Q: The target is a hemoglobin-like flavoprotein from Burkholderiales: MTPHEIHLIRHSFNLVQPHAADTAQQFYDNLFDADPGLRALFRTDIRHQGERLMTMLAAAIRVLDDPYTLHAALRLLGRRHVGYGVQPAHYATVGAALIKTLRDGLGDAFTAEVHDAWAAMYGVVSRTMMEAAHEGAGVQTAMP

The starting design is a 63-residue minibinder: EPFRFDDDDVEMVEYLIVIYAKGPDKLSKEELEKFYNLFKKNAKKNKDDKKMAELLYNALKKQ

A model of the two together, with the target as the first chain:
Amino acid sequence: MTPHEIHLIRHSFNLVQPHAADTAQQFYDNLFDADPGLRALFRTDIRHQGERLMTMLAAAIRVLDDPYTLHAALRLLGRRHVGYGVQPAHYATVGAALIKTLRDGLGDAFTAEVHDAWAAMYGVVSRTMMEAAHEGAGVQTAMP
Amino acid sequence: EPFRFDDDDVEMVEYLIVIYAKGPDKLSKEELEKFYNLFKKNAKKNKDDKKMAELLYNALKKQ
Repeated sequence: MTPHEIHLIRHSFNLVQPHAADTAQQFYDNLFDADPGLRALFRTDIRHQGERLMTMLAAAIRVLDDPYTLHAALRLLGRRHVGYGVQPAHYATVGAALIKTLRDGLGDAFTAEVHDAWAAMYGVVSRTMMEAAHEGAGVQTAMP
Repeated sequence: EPFRFDDDDVEMVEYLIVIYAKGPDKLSKEELEKFYNLFKKNAKKNKDDKKMAELLYNALKKQ
């Protein structure tokens, strides 16, 4: 990721953080609107999941300029998701829900370049996690 | 279920970031032992887990 993209993400995320609980709730609303079947997987406590999501997102954004640390954290999360039955289509749905949430929450601040920066970050996140999930099954294969 | 997290996921990611960005001396002996045992379990199967387990083992030996 470029320094300019990192700046755009950090600046726009700072605008979202005062409303973190509402942002997380909107994300899950958008996610479940897109795929209602996912709601059953989060039966226990959506508010607590929202707090965890915002904490994890903040942590990743904190280390965007440290690719080694970022990659290690994302690979750990990907490996832990092996037992969760993660599918590539789920990451696409999550990405769309995240972008819609940011667009709605940032309004005019969600410029085309802010959009592109978040899409680039999500590309790194999703690819890294899916690659690690595949390796975490104990099989080393060439990734397509 | 992407981005479904439990409390252990959050804890592990935060401490992994501390270990790699700031150093393992920011964790307690109890925390170091917990994470060493977790990463040691998969060290033969995964190079990232092996690398972390070695780092944590060395940090524990220095305490």

How does it sit?

A: All structures and binding effects here are computed, not measured. The binder's opening loop puts Phe3 and Phe5 among largely hydrophobic target residues. Its first helix lays Val10, Met12, Val13, Leu16, Ile17 and Tyr20 along the target's helices. Binder Asp6, Asp7, Asp9, Glu14, Asp48 and Asp49 form salt bridges with target arginines.

Q: Does D48V make this a better binder?

A: No, it's predicted to be about the same. Binder Asp48, in the third helix, pairs with target Arg75 and Arg79, whereas valine only rests against Arg79. A new hydrogen bond from binder Asn42 to target Arg80 may compensate. The start remains the working design.

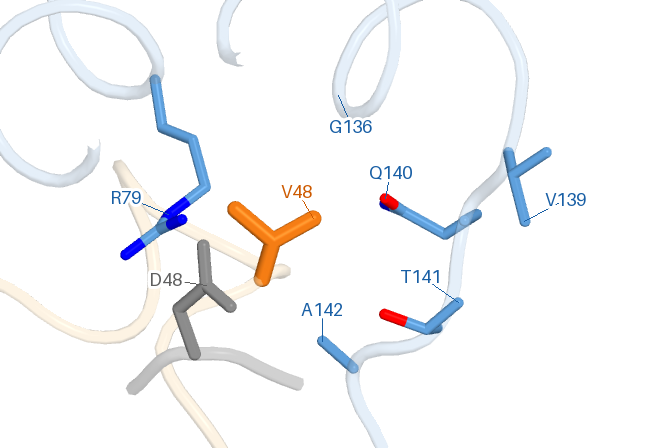
D48V near target Arg79, with the old binder laid onto the new pose, the old side chain gray, the new one orange and target residues blue. Each close-up shows one of several predicted models, with close polar atoms joined by dashes; the description keeps to bonds found in a majority of the models.

Q: Does D6A+E14R weaken or strengthen the association?

A: Neither, in the prediction. Binder Asp6 in the loop and Glu14 in the first helix give up salt bridges to target Arg80 and Arg62, and their replacements hardly reach the target. Those bridges seem dispensable here. The edits aren't kept.

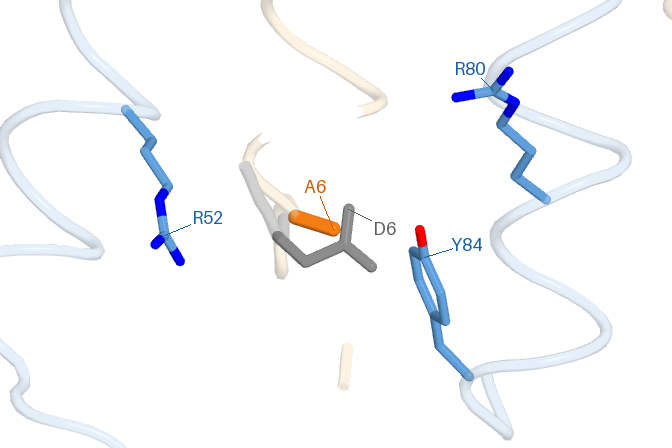
D6A with target Arg52, Arg80 and Tyr84.

Q: Up, down, or flat: binding after D9Y?

A: Down, as modelled. Binder Asp9, in the first helix, forms a salt bridge with target Arg80 and a hydrogen bond with Tyr84. The mutant can't be placed reliably, but a bulky, neutral ring probably suits that polar spot poorly. Asp9 stays.

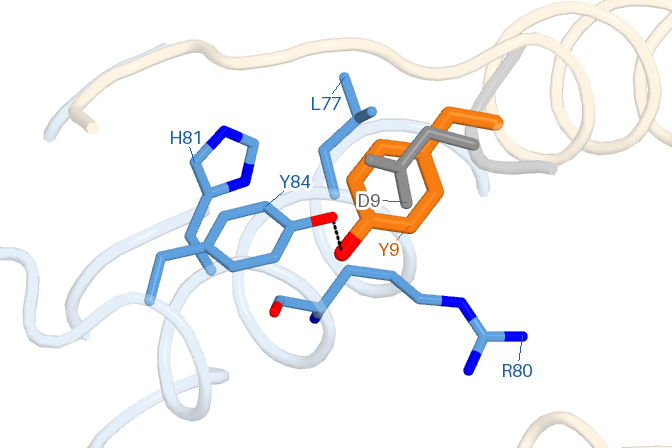
D9Y with target Leu77, Arg80, His81 and Tyr84.

Q: Would Y20F be a step backward?

A: Yes, predicted binding worsens. Binder Tyr20, in the first helix, lies against target Tyr68, Thr69 and Ala72. Phenylalanine lacks only the hydroxyl, yet the mutant's placement is uncertain. The contacts don't explain the loss, and tyrosine is retained.

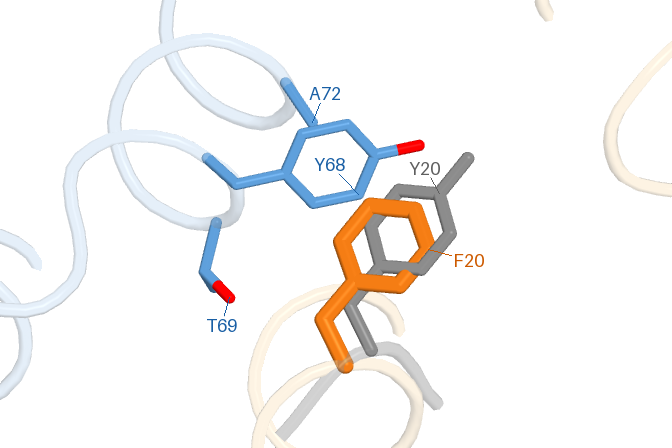
Y20F with target Tyr68, Thr69 and Ala72.

Q: Is binding better after F5G, or not?

A: Not. It's predicted to be worse. Binder Phe5 nestles among target Arg52, Leu53, Met56, Leu77 and His81 while its backbone hydrogen-bonds to Gln49 and Arg52. Glycine yields no dependable pose, plausibly because it empties that space and loosens the loop. It's dropped.

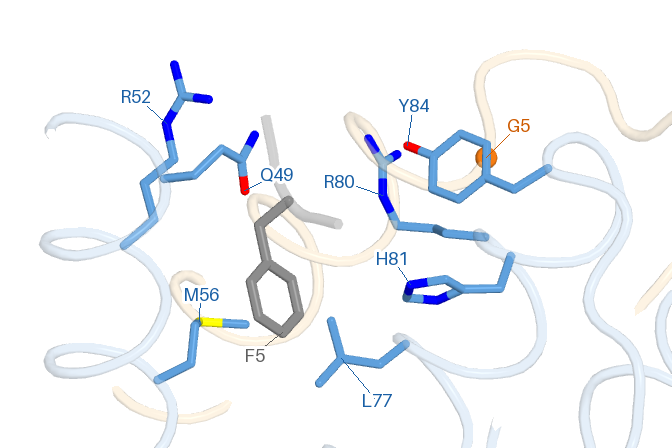
F5G laid onto the earlier design's pose, near target Gln49, Arg52, Met56, Leu77 and His81.

Q: Is binding impaired by N42H?

A: Not at all; it's predicted to be enhanced. Binder Asn42, in the second helix, has no steady partner, whereas histidine hydrogen-bonds to target Arg80. That may outweigh the contacts that binder Leu16, Asp49 and Lys51 lose with target Leu76, Arg79 and Tyr68, respectively. This mutant becomes the working design.

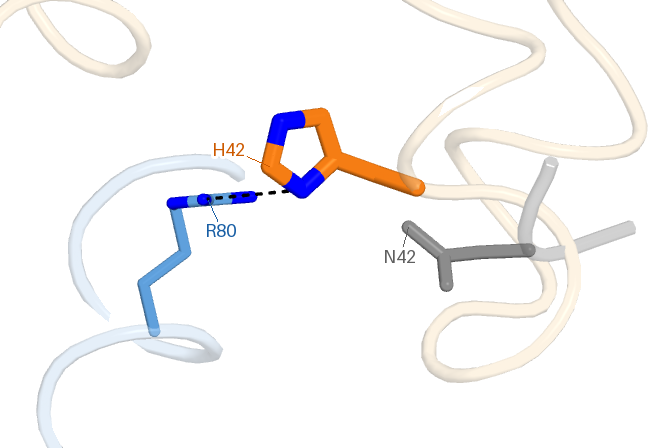
N42H beside target Arg80, with the old binder laid onto the new pose.

Q: Does P2N+D9Y make it a better binder?

A: No, a far worse one by prediction. Binder Pro2 touches target His90 and Val94, and binder Asp9 holds target Arg80 and Tyr84. The mutant has no trustworthy placement and is set aside. D9Y is unfavorable alone in the starting design; a polar, more flexible residue at position 2 may add to that, but its share isn't isolated.

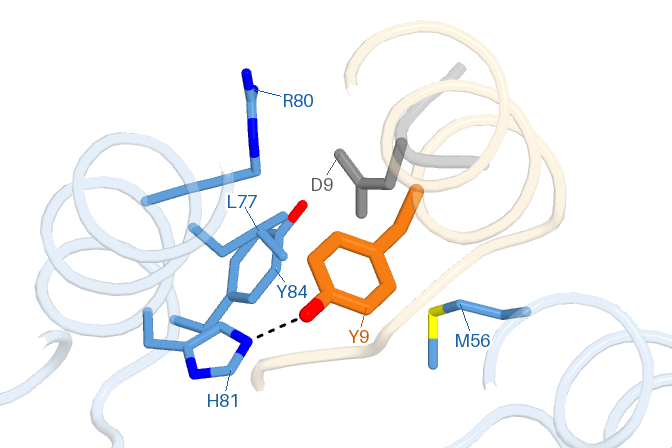
The pair's D9Y edit with target Met56, Arg80, His81 and Tyr84.

Q: Does F3W+V10Y weaken or strengthen the association?

A: Weakens it, in the model. At binder position 3, tryptophan trades target Tyr122 and Met129 for Phe42 and Val86. At position 10, tyrosine keeps target Met56 but swaps Arg52 for Thr55. The extra bulk may disturb the fit, though neither edit can be blamed alone. Neither is kept.

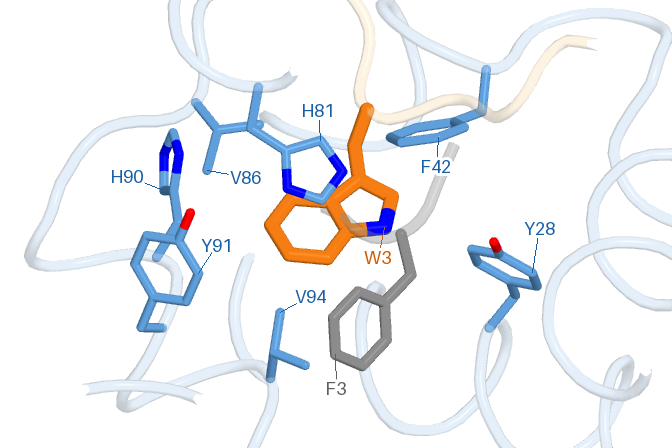
F3W near target Phe42, His81, Val86 and Val94, with the old binder laid onto the new pose.

Q: Up, down, or flat after R4I?

A: Predicted binding is flat. Like binder Arg4, isoleucine leans on target Phe42 and makes a backbone hydrogen bond to His81. Neither contact requires a charge, which may explain this loop position's tolerance. The working design keeps arginine.

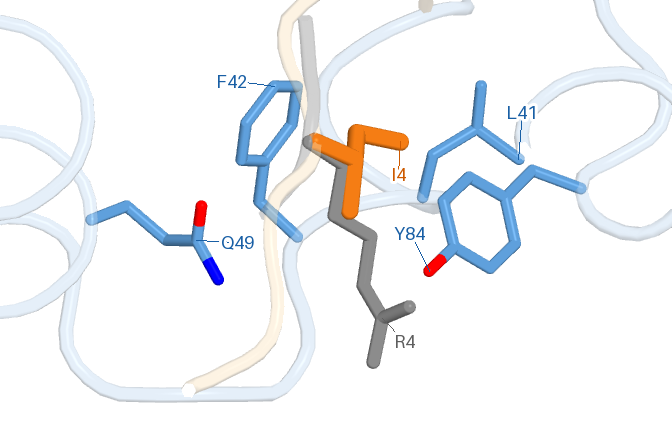
R4I with target Leu41, Phe42, Gln49 and Tyr84.

Q: Would F5A+L16S be a step backward?

A: Yes, computed binding worsens greatly. The binder loses the Phe5 ring beside target Leu53, Met56 and Leu77, and the Leu16 side chain covering target Ala72 and Ala73. No convincing pose emerges. Stripping two hydrophobic patches is a likely cause, though their shares are unknown. Both edits are discarded.

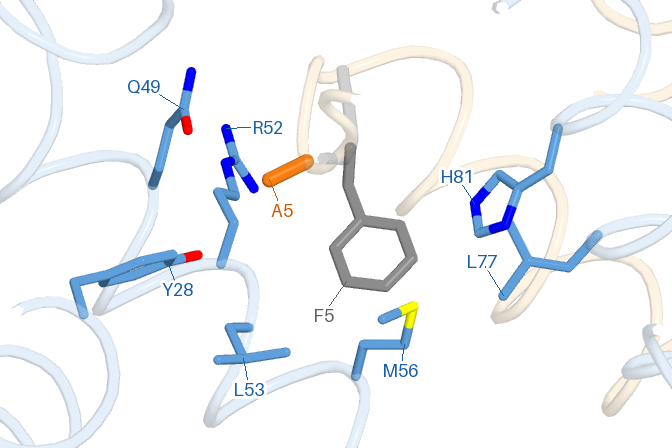
F5A with target Arg52, Leu53, Met56 and Leu77.

Q: Is binding better after F5Y+V13L, or not?

A: Not better; essentially unchanged in the prediction. Binder Tyr5 keeps the backbone hydrogen bonds and adds bonds to target His81 and the Leu77 backbone, but leaves Leu53. Binder Leu13 keeps target Met56 and exchanges Leu77 for Ala59 and Ala73. Gains and losses may cancel, and the pair isn't adopted.

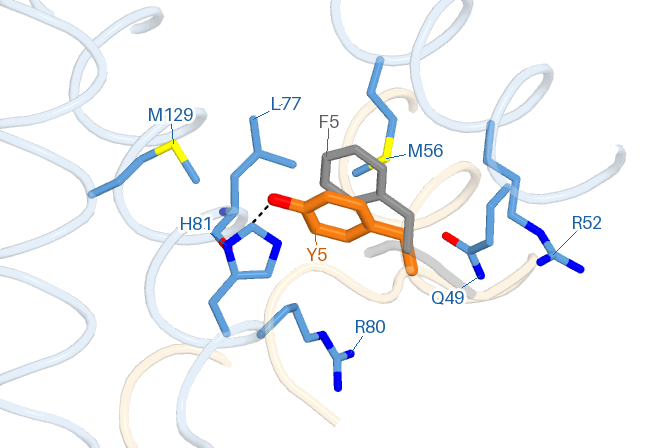
F5Y with target Met56, Leu77, Arg80 and His81.

Q: Is binding impaired by D49A?

A: Not at all; it's predicted to be greatly enhanced. In the working design, binder Asp49 in the third helix pairs with target Arg80, while alanine merely grazes target Leu76. However, binder Asn46 gains a hydrogen bond to that leucine's backbone, and binder Asp48 settles against target Arg75 and Leu76. A small, uncharged residue may let its neighbors seat better. D49A is carried forward with N42H.

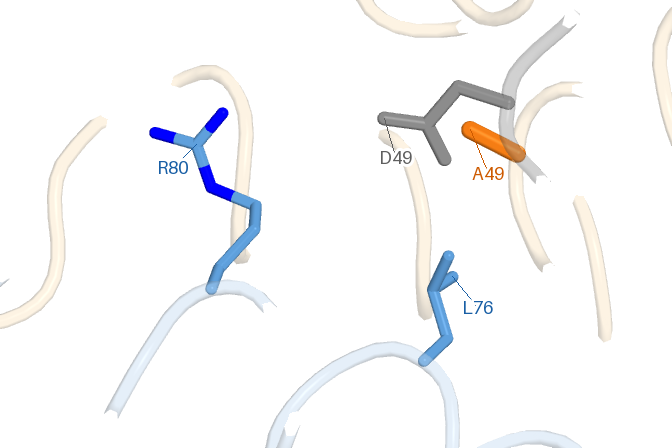
D49A with target Leu76 and Arg80.

Q: Does F3L make it a better binder?

A: No, it's expected to be little different. Binder Phe3 contacts target His81, Tyr91 and Val94; leucine keeps Val94 and finds Phe27 and Leu53. Binder His42 also loses its bond to target Arg80. The hydrophobic region around position 3 seems to accept an aliphatic group too, but Phe3 stays.

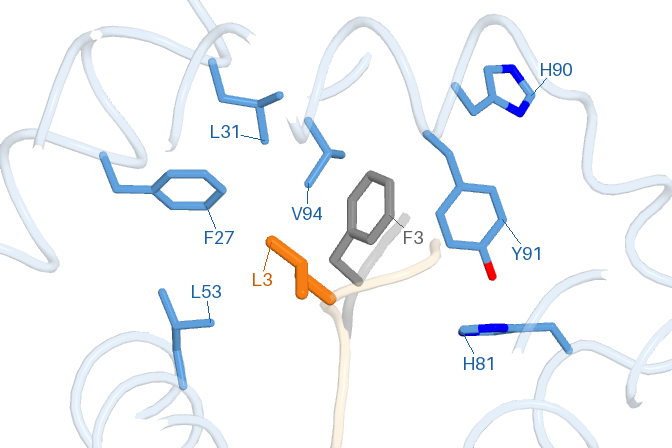
F3L with target Phe27, Leu53, His81, Tyr91 and Val94.

Q: Does M12L weaken or strengthen the association?

A: It's predicted to weaken it. Binder Met12, in the first helix, rests on target Leu76. Leucine touches both Leu76 and Arg80, but binder Asp48 no longer lies against target Arg75. A branched side chain may fit less easily than flexible methionine, though the contacts give no clear cause. Met12 remains.

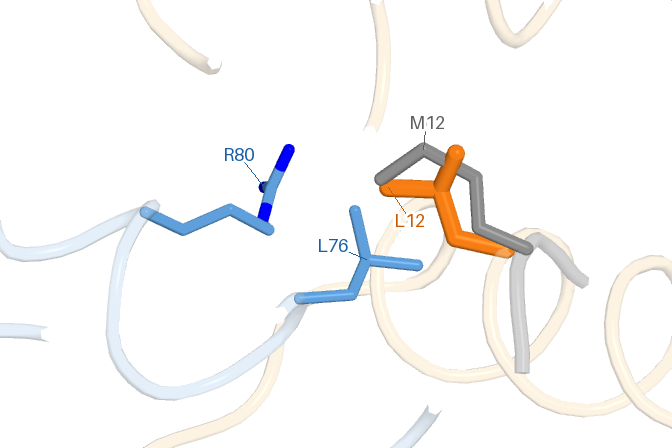
M12L with target Leu76 and Arg80.

Q: Up, down, or flat: binding after E1M+H42N?

A: Up, as computed. Binder Glu1 touches target Leu41, whereas methionine reaches Leu57. Binder Pro2 gains target Met129, and binder Phe3 gains target Phe27 and a backbone hydrogen bond to Tyr28. The restored binder Asn42 bonds to target Arg80 as histidine does. A nonpolar tip may seat the loop better, but neither edit is isolated here. Both enter the working design.

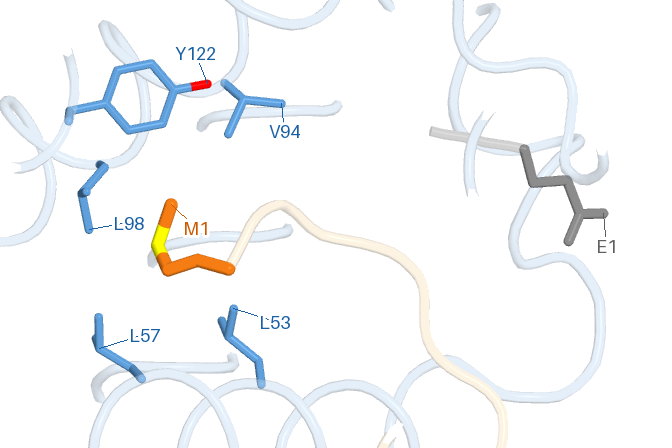
E1M near target Leu53, Leu57, Val94 and Tyr122, with the old binder laid onto the new pose.

Q: Would R4Y+N46M be a step backward?

A: Yes, predicted binding worsens sharply. Binder loop residues Arg4 and Asn46 hydrogen-bond to the backbones of target Leu41 and Leu76, respectively. Their replacements still touch the target but lose those bonds. Binder Phe3 also loses some packing, and binder Lys45 approaches the like-charged target Arg80. Any of these could contribute, and the pair is rejected.

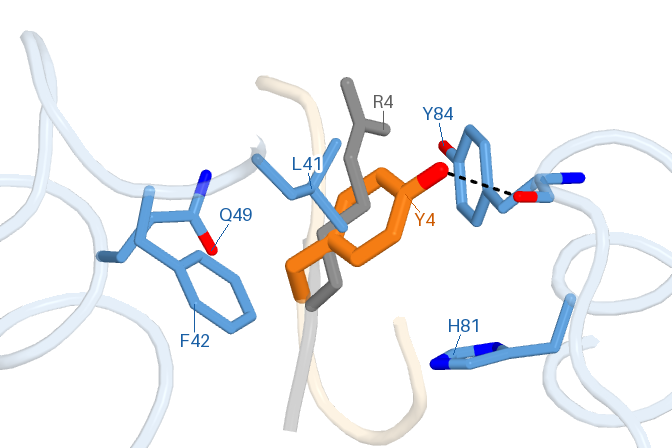
R4Y with target Leu41, Phe42, Gln49, His81 and Tyr84.

Q: Is binding better after D6G, or not?

A: Not. It's modelled as worse. Binder Asp6 engages target Arg80 and Tyr84. Glycine makes backbone bonds to target Arg52 and Tyr84, but binder Phe5 slips from target Leu77 and His81. Since alanine is tolerated in D6A+E14R, albeit in an earlier design, loop flexibility may matter more than the lost charge. Asp6 stays.

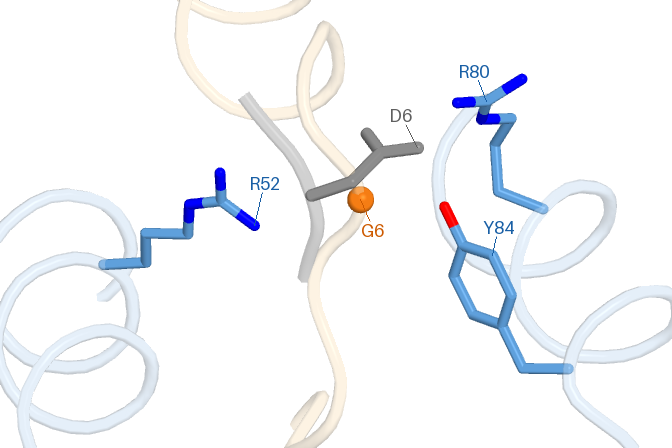
D6G with target Arg52, Arg80 and Tyr84.

Q: Is binding impaired by N42T?

A: Yes, impaired in the prediction. Binder Asn42 hydrogen-bonds to target Arg80, which threonine only brushes, perhaps because its polar group has less reach than those of asparagine and histidine. The binder's opening loop also shifts, with Met1 leaving target Leu57. The edit isn't kept.

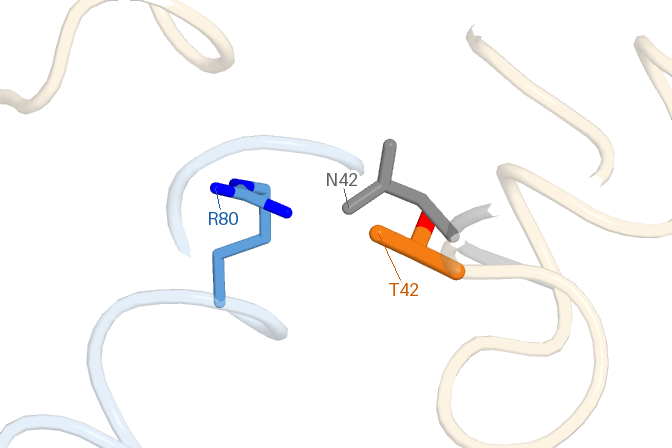
N42T beside target Arg80.

Q: Which design is best overall?

A: The one carrying E1M+D49A, with binder position 42 back at asparagine. It has a confidently modelled interface and is predicted to bind far better than the start: MPFRFDDDDVEMVEYLIVIYAKGPDKLSKEELEKFYNLFKKNAKKNKDAKKMAELLYNALKKQ

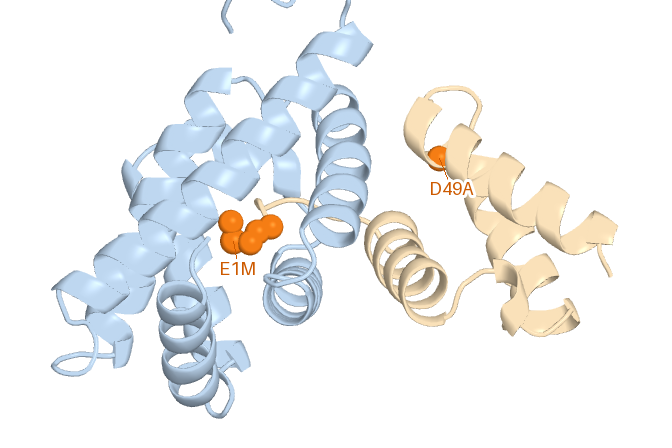
The final complex, with the target pale blue, the binder pale orange and side chains that differ from the start as orange spheres.

Q: What does this target want from a binder?

A: The predictions favor an opening loop with hydrophobic anchors: Met1 by target Leu57, phenylalanine or leucine at position 3 by target Phe27 and Val94, and an aromatic ring at position 5 by target Met56 and Leu77. Along the binder's first helix, they favor Asp9 facing target Arg80 and Tyr84, Met12 over leucine, and Tyr20 over phenylalanine, with nonpolar residues at 10, 13, 16 and 17 completing that face.

Farther along, they favor asparagine or histidine at binder position 42 to reach target Arg80, Asn46 to bond with the backbone of target Leu76, and small, neutral alanine at 49. Despite the target's many arginines, salt bridges aren't equally useful: those from binder positions 14, 48 and 49 appear expendable.

They disfavor glycine at binder positions 5 or 6, tyrosine at 9 and threonine at 42. From paired edits only, they also argue against enlarging 3 and 10 together, shrinking 5 and 16 together, or giving up the bonds that binder Arg4 and Asn46 make to the target's backbone.